Designing a minibinder for a Chitinophagaceae DUF1398 protein

The target is a DUF1398 domain-containing protein from a Chitinophagaceae bacterium: MQKLTSQQVREAEIRSSGQPFASYIKNLHQLGVDRYEVSLANGERKFTYSINQELVIPGNSTVRRHCSDVFELSAVAAAIARNKEGLTDYGKFLDEIAHAGVHTYTADVAGKQVIYNGKKVSEVYAEPIPSMDNE

The starting design is a 64-residue minibinder: GNYSENTIVVRAYKEDGKWIMHVTEGGEDYYIEVPSKDAAIKAIKNPPHPFFDGYPVIAEIEEQ

Predicted complex (target, then binder):
């Protein structure tokens, strides 16, 4: 059973830099990652692989984001749309969705969707991840 | 706080007909083959995906 390393994840991130998010997801799928969760407040990433194994990568220690307690679904959707249009980089995108009430997001690598969560269980917005290979 | 203290250094160069990105972060070195000079430029010029978030980047790209 092969353990996932932070170096493998970092290489996947570097290789996909400047490319669509789906390219990063494809690279993670090739590493056997099932999903990863990002905490917006501090940028911590938790990768789940091989059923129940986890790799935790800390966020940038100097980056802190305030996440609103008011979940505004239309603002979340608008922030995602702006990012897809290339109007925001990743840092700005995270600022916008945190302000809109997102506290975590989960990239479901196998299911090819991203799930954005507010503070409450009922506060959920899901977006599909477009395929890179056939589109 | 001053976020510039954690600088990522990226050097892109051609070696044996292949483009290599050498990325240094926190004392770790990553060597990644990229398909072209343009791919290296695009990776450096687009502010980081998760990896580069909040870090200043210094980049040097070798001319062909």
């Amino acid at each position: 059973m092969q353990k996932l390393t932070s170096q493998q994840v970092r290489e996947a991130e570097i290789r996909s830099s400047g490319q669509p998010f789906a390219s990063y997801i494809k690279n993670l799928h090739q590493l056997g990652v099932d999903r990863y969760e990002v905490s917006l407040a501090n940028g911590e990433r938790k990768f789940t692989y091989s059923i129940n194994q986890e790799l935790v990568i800390p966020g940038n220690s100097t980056v802190r984001r305030h996440c609103s307690d008011v979940f505004e679904l239309s603002a979340v959707a608008a922030a995602i749309a702006r990012n897809k249009e290339g109007l925001t980089d990743y840092g700005k995108f995270l600022d916008e969705i945190a302000h809109a009430g997102v506290h975590t997001y989960t990239a479901d690598v196998a299911g090819k969707q991203v799930i954005y969560n507010g503070k409450k269980v009922s506060e959920v917005y899901a977006e599909p991840i477009p395929s890179m290979d056939n589109e | 706080g001053n976020y510039s203290e954690n600088t990522i250094v990226v050097r892109a160069y051609k070696e044996d007909g292949k483009w290599i990105m050498h990325v240094t972060e926190g004392g770790e070195d990553y060597y990644i083959e990229v398909p072209s000079k343009d791919a290296a430029i695009k990776a450096i010029k687009n502010p980081p995906h998760p990896f580069f978030d909040g870090y200043p980047v210094i980049a040097e790209i070798e001319e062909q």

The site on the target includes a helix bearing Ser6, Gln7, Arg10, Glu13 and Ile14, a strand-and-loop region from Val38 to Arg45, a mostly loop stretch from Ile57 to Arg65, and the helical residues Tyr90, Gly91 and Leu94. All structures and binding outcomes here are computed predictions, and none has been measured experimentally.

Each mutant is built on the working design, the best binder so far, and compared with it. Changes are always in the binder. At first the working design is the starting sequence, which the calculation cannot place reliably on the target.

The first mutant has asparagine in place of Pro48 and phenylalanine in place of Asp53, and is disfavored by the calculation. With these loop changes the binder still has no dependable placement, so contacts cannot explain the result.

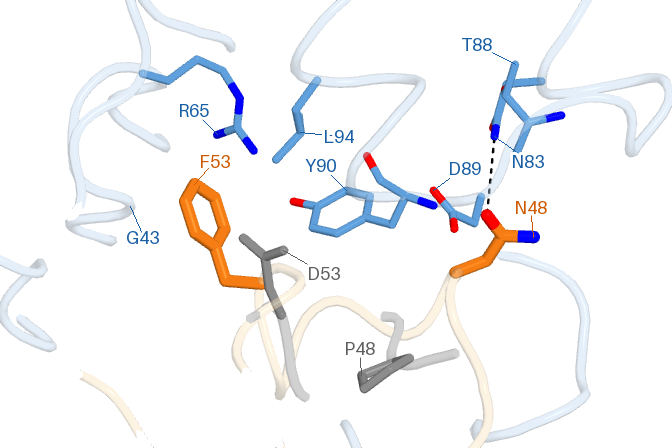
Asparagine in place of Pro48 and phenylalanine in place of Asp53, with target Tyr90 and Leu94; old side chains are gray, new ones orange and target residues blue. The close-ups each come from a single predicted structure, whose polar contacts are dashed; some don't hold up in repeat predictions, and the text doesn't count them.

Leucine in place of Tyr30, in the third strand, with tyrosine in place of Phe51, in a loop, is also disfavored. One change removes a ring and the other adds a hydroxyl, but the binding mode stays uncertain.

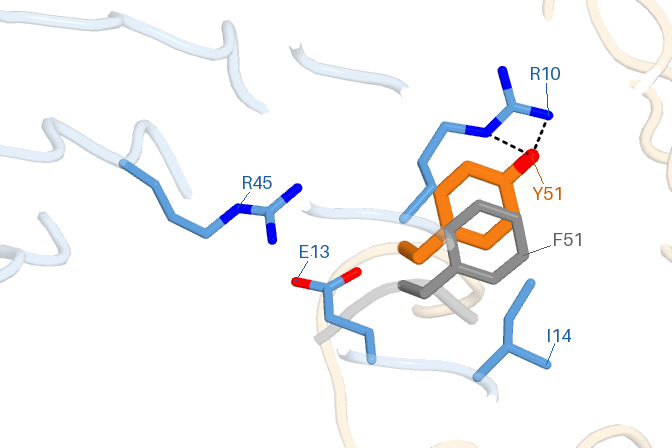
Tyrosine in place of Phe51, with target Arg10, Glu13, Ile14 and Arg45.

With asparagine in place of Tyr30 and methionine in place of Phe52, the calculation again prefers the starting design. Giving up these aromatic rings yields no trustworthy complex to interpret.

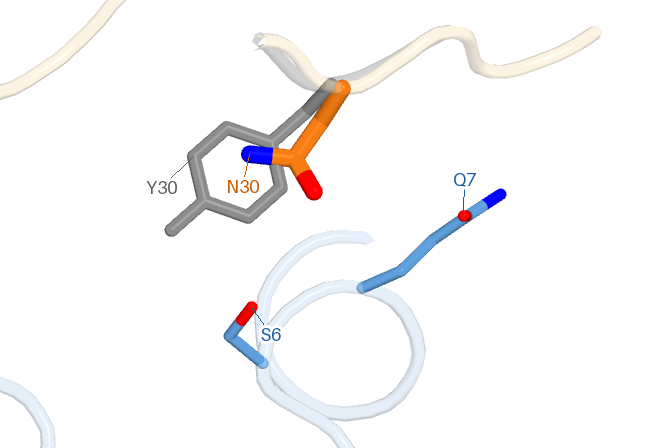
Asparagine in place of Tyr30, with target Ser6 and Gln7 and the old binder overlaid on the new pose.

Aspartate in place of Tyr30 and leucine in place of Asp53 are disfavored together. In effect a negative charge moves from loop to strand, and the docking remains unresolved.

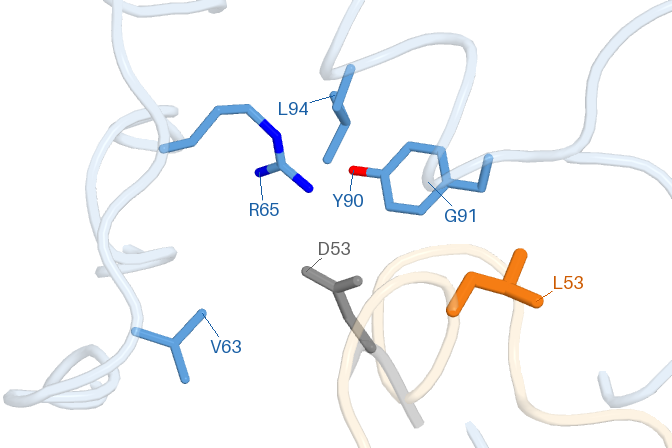
Leucine in place of Asp53, with target Arg65, Tyr90 and Leu94.

A mutant with alanine in place of Val23 and tryptophan in place of Phe51 is disfavored. Trimming a second-strand side chain while enlarging a loop ring does not settle the binder, and the starting design stays.

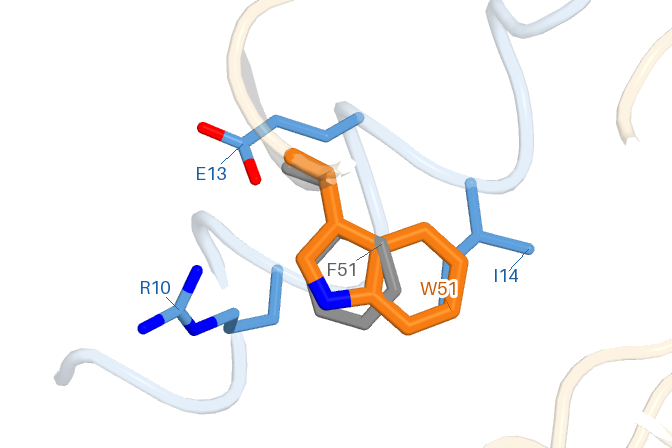
Tryptophan in place of Phe51, with target Arg10, Glu13 and Ile14.

Phenylalanine in place of both Gly26 and Gly54 is strongly favored by the calculation, and this mutant becomes the working design. The binder now takes a well-defined position. Its Phe26 rests against target Ile57 and Pro58, while its Phe54 lies among target Leu40, Asn42, Gly43 and Leu94 and makes a backbone hydrogen bond to target Asn60. The rings probably cover nonpolar surface that glycine cannot reach, and may also stiffen their loops. Neither change can be credited alone.

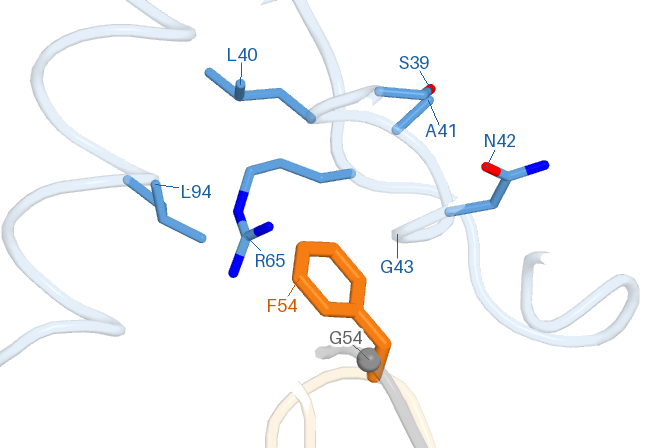
Phenylalanine in place of Gly54, with target Leu40, Asn42, Gly43 and Leu94 and the old binder overlaid on the new pose.

Proline in place of Asp53 with phenylalanine in place of Tyr55 is disfavored. The aspartate only grazes target Tyr90 and Gly91, whereas the proline sits against target Tyr90 and Leu94. Binder Phe55 stays on target Gly59 and Asn60 but lacks tyrosine's hydrogen bond to the backbone of target Pro58. Elsewhere, binder Phe26 loses target Ile57. Proline may constrain the loop in a way that outweighs its added packing.

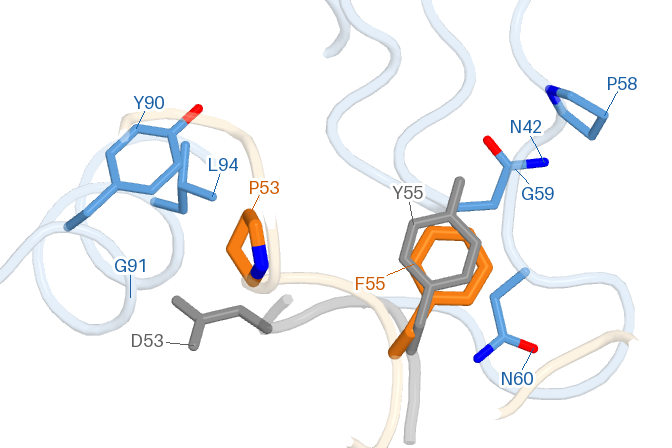
Proline in place of Asp53 and phenylalanine in place of Tyr55, with target Pro58, Asn60, Tyr90 and Leu94.

The next mutant, with phenylalanine in place of Met21 and serine in place of Pro48, is strongly disfavored and cannot be placed reliably. In the working design, Met21 touches target Ile14, and Pro48 nestles among target Glu13, Ser16, Ser17 and Tyr24. The bulky ring may fit poorly, or serine may sacrifice proline's packing and rigidity.

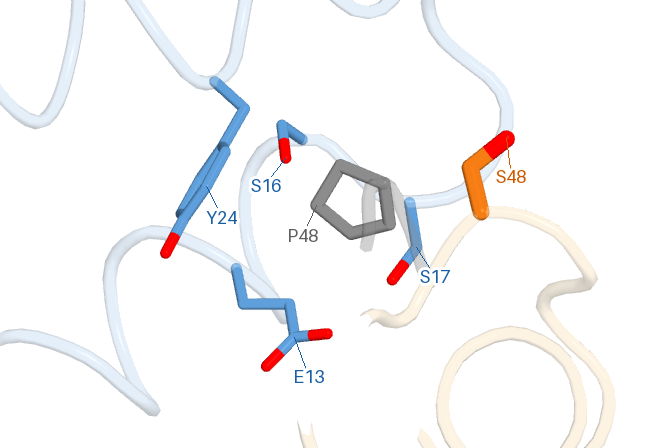
Serine in place of Pro48, with target Glu13, Ser16, Ser17 and Tyr24.

Tyrosine in place of both Glu25 and Phe51 is disfavored. Binder position 25 trades a salt bridge with target Arg10 for packing against Arg10 and Ile14 and hydrogen bonds to target Glu13 and Arg45. The ring at 51 keeps target Glu13 but moves from Arg10 to Arg45. The whole binder shifts, gaining some contacts while its Met21 leaves target Ile14 and its Phe26 leaves target Ile57. The gains apparently do not repay the lost charge pair and nonpolar packing.

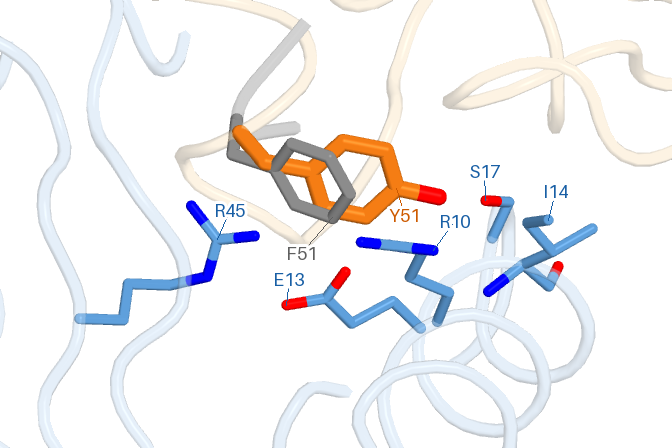
Tyrosine in place of Phe51, with target Arg10, Glu13 and Arg45.

Given aspartate in place of Ser4 and asparagine in place of His49, the calculation is essentially indifferent, and the working design stays. Binder position 4 has no lasting contact either way. The histidine lies against target Val38 and Arg45 and hydrogen-bonds to target Tyr90 and Tyr105. The asparagine keeps the bond to Tyr90 and picks up target Tyr24, which may compensate.

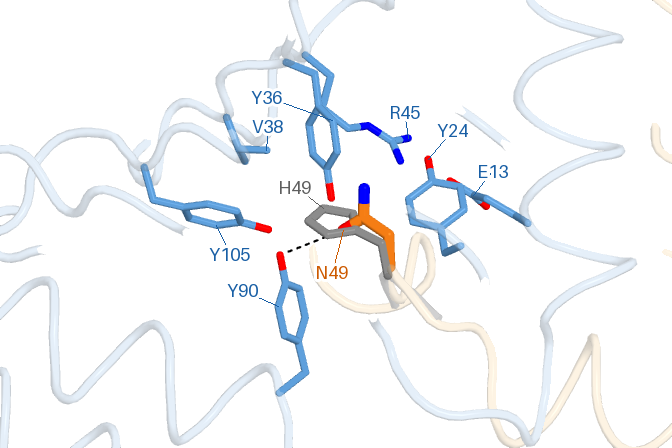
Asparagine in place of His49, with target Tyr24, Val38, Arg45, Tyr90 and Tyr105.

Proline in place of Val23 with glycine in place of Pro50 is heavily disfavored, and the defined binding mode disappears. Before the changes, the valine only brushes target Arg10 and binder Pro50 leans on target Tyr90. The cause may be structural, since proline lacks the backbone hydrogen used in strand pairing and glycine loosens a loop.

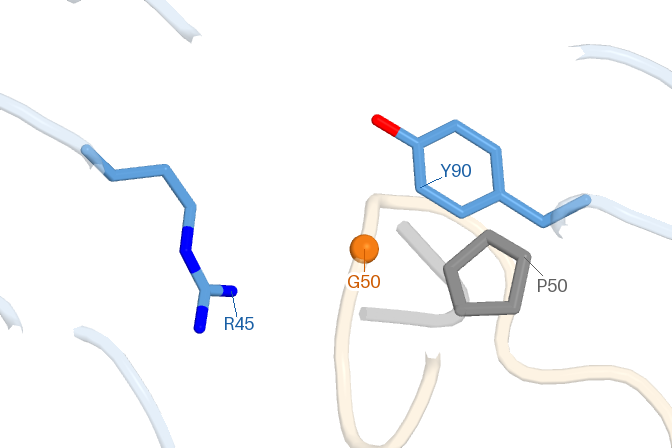
Glycine in place of Pro50, with target Arg45 and Tyr90.

A mutant combining proline in place of Val23, lysine in place of Pro48 and methionine in place of Pro56 is strongly disfavored too, and its placement is uncertain. It repeats the proline in the strand and replaces the well-packed Pro48, either of which could be responsible. Binder Pro56 has only a marginal contact with target Asn60 to lose.

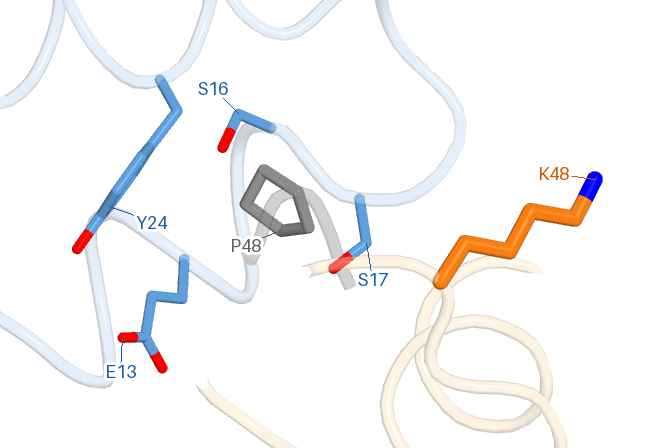
Lysine in place of Pro48, with target Glu13, Ser17 and Tyr24 and the mutant overlaid on the earlier pose.

Isoleucine in place of Val23, glutamate in place of Tyr31 and arginine in place of Lys37 are favored, and all three enter the working design. Isoleucine, which suits a strand as valine does, presses against target Arg10 where valine hardly reaches. Binder position 31 still only skims target Gln7, and position 37, in the helix, has no persistent contact. Binder Phe51 also gains target Ile57, and binder Tyr55 a hydrogen bond to the backbone of target Gly59. Fuller packing at 23 is a plausible cause, though it is not isolated.

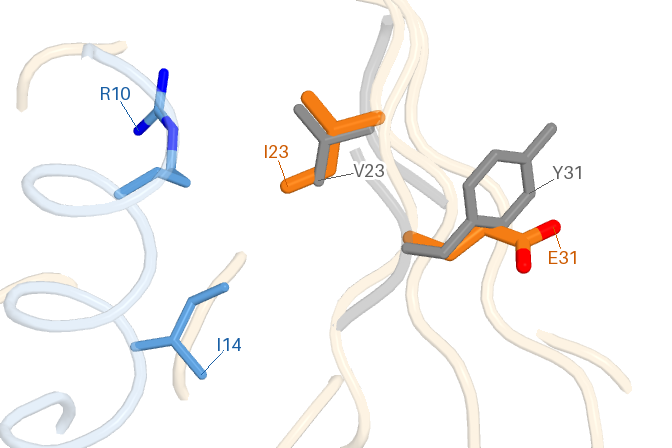
Isoleucine in place of Val23 and glutamate in place of Tyr31, with target Arg10 and Ile14.

With leucine in place of Tyr30, histidine in place of Asn46 and glutamate in place of Phe51, the mutant is disfavored. The leucine still meets target Gln7 and Arg10, and the histidine keeps the backbone-to-backbone hydrogen bond with target Gly18. At 51, a ring lying against target Arg10, Arg45 and Ile57 gives way to a carboxylate that forms salt bridges with both arginines but sits near target Glu13. That repulsion and the lost packing may outweigh the bridges.

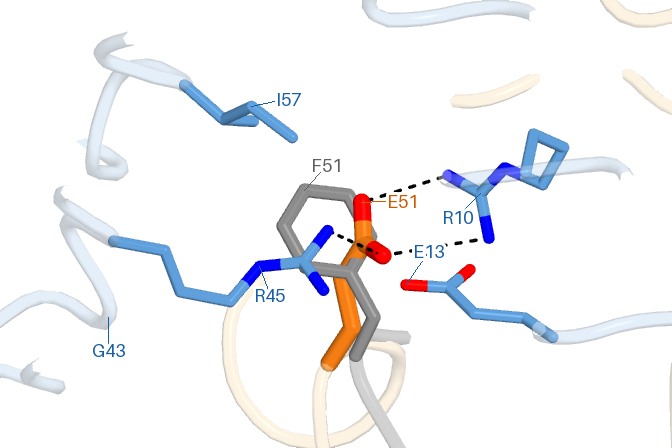
Glutamate in place of Phe51, with target Arg10, Glu13, Arg45 and Ile57.

Methionine in place of Phe52 with phenylalanine in place of Tyr55 is strongly favored, and both changes are carried forward. Binder position 52 gives up its contact with target Arg10. Position 55 stays against target Gly59 and Asn60 but loses its hydrogen bonds to the target backbone at Pro58 and Gly59. Binder Phe51 exchanges target Ile57 for Glu13, and binder Asp53 settles onto target Gly91. These contacts do not explain so large a gain. Phe55 also appears in the disfavored mutant with Pro53, so the accompanying residues seem to matter.

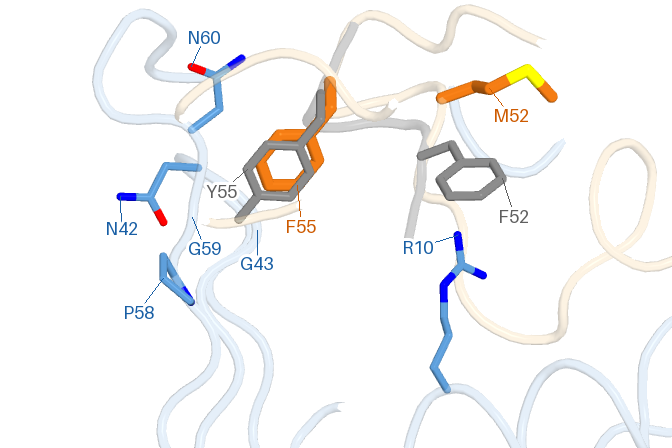
Methionine in place of Phe52 and phenylalanine in place of Tyr55, with target Arg10, Pro58, Gly59 and Asn60.

Isoleucine in place of Pro50 and arginine in place of Phe54 give a mutant that the calculation strongly disfavors. The isoleucine keeps target Tyr90 but exchanges Leu94 for Val38 and Arg45. The arginine leaves the target patch around Leu40 and Leu94 for Val63 and Arg65, forming a salt bridge with target Asp95 while lying close to the like charge of Arg65. Binder Asn46 also loses its bond to target Gly18. Uncovering the nonpolar patch is probably part of the cost.

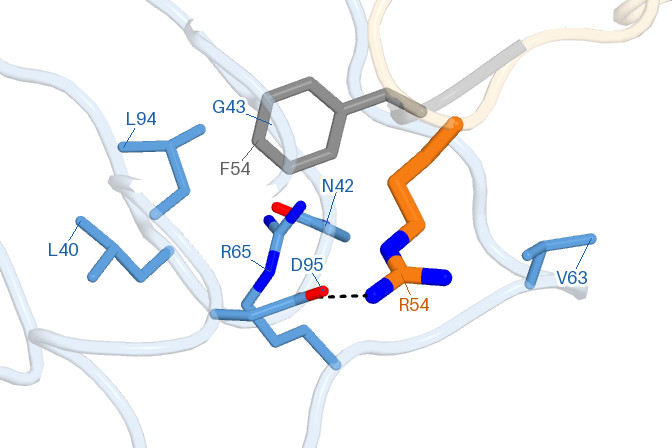
Arginine in place of Phe54, with target Leu40, Val63, Arg65, Leu94 and Asp95.

Valine in place of Ile23, glycine in place of Phe26 and glutamate in place of Phe54 are heavily disfavored, leaving no reliable complex. The mutant shortens the side chain on target Arg10 and removes the rings covering target Ile57 and Pro58 and the Leu40 patch. This fits the idea that those rings anchor the binder.

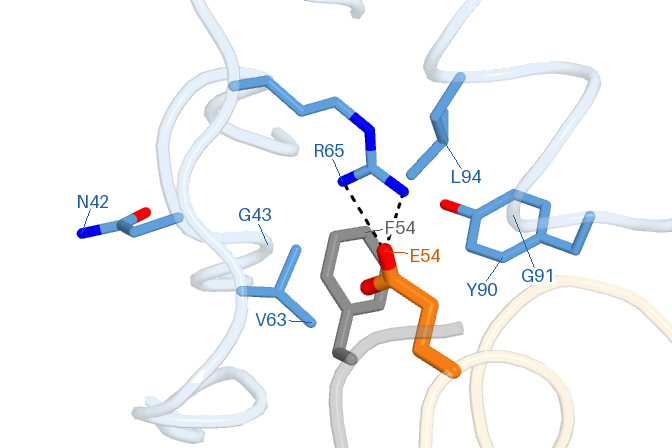
Glutamate in place of Phe54, with target Asn42, Gly43, Arg65 and Leu94.

Tryptophan in place of Phe26 with phenylalanine in place of Tyr30 is about neutral and is not kept. The tryptophan covers the same target Ile57 and Pro58, and the phenylalanine the same target Ser6, Gln7 and Arg10. Both positions seem to accept a different aromatic ring.

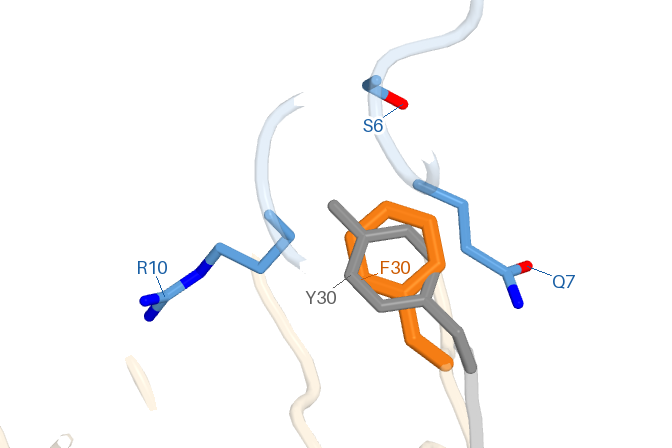
Phenylalanine in place of Tyr30, with target Ser6, Gln7 and Arg10.

The best design overall differs from the start by Ile23, Phe26, Glu31, Arg37, Met52, Phe54 and Phe55. The calculation strongly favors it over the start and predicts its interface with confidence.

Its sequence is: GNYSENTIVVRAYKEDGKWIMHITEFGEDYEIEVPSRDAAIKAIKNPPHPFMDFFPVIAEIEEQ

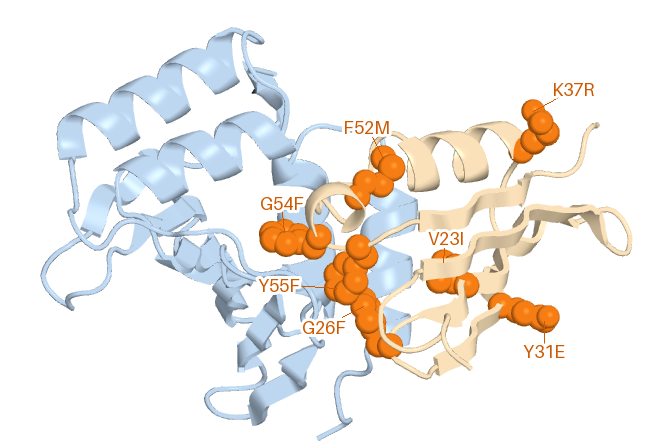
The final complex, with the target pale blue, the binder pale orange and side chains that differ from the start as orange spheres.

For this target, the predictions favor aromatic side chains on two binder loops: phenylalanine at 54, against target Leu40, Asn42, Gly43 and Leu94, and phenylalanine or tryptophan at 26, against target Ile57 and Pro58. Along the target helix bearing Arg10 and Ile14, the favored design offers nonpolar Met21, Ile23 and Ile32, an aromatic ring at 30, and Glu25 as a charge partner for the arginine.

In the binder's long loop, the predictions favor keeping Pro48 against target Glu13 and Tyr24, Pro50 against target Tyr90 and Leu94, and Phe51 across target Arg10, Glu13 and Arg45. Position 49 appears to accept histidine or asparagine. Met52 and Phe55 are favored as a pair, with the ring on target Gly59 and Asn60.

The changes to avoid, each seen only in combination with others, are a charge at 54, proline in the strand at 23, replacement of Pro48 or Pro50, and glutamate, tyrosine or tryptophan at 51. Mutants that gain salt bridges by giving up aromatic packing, and land beside a like charge in doing so, are disfavored by the calculation.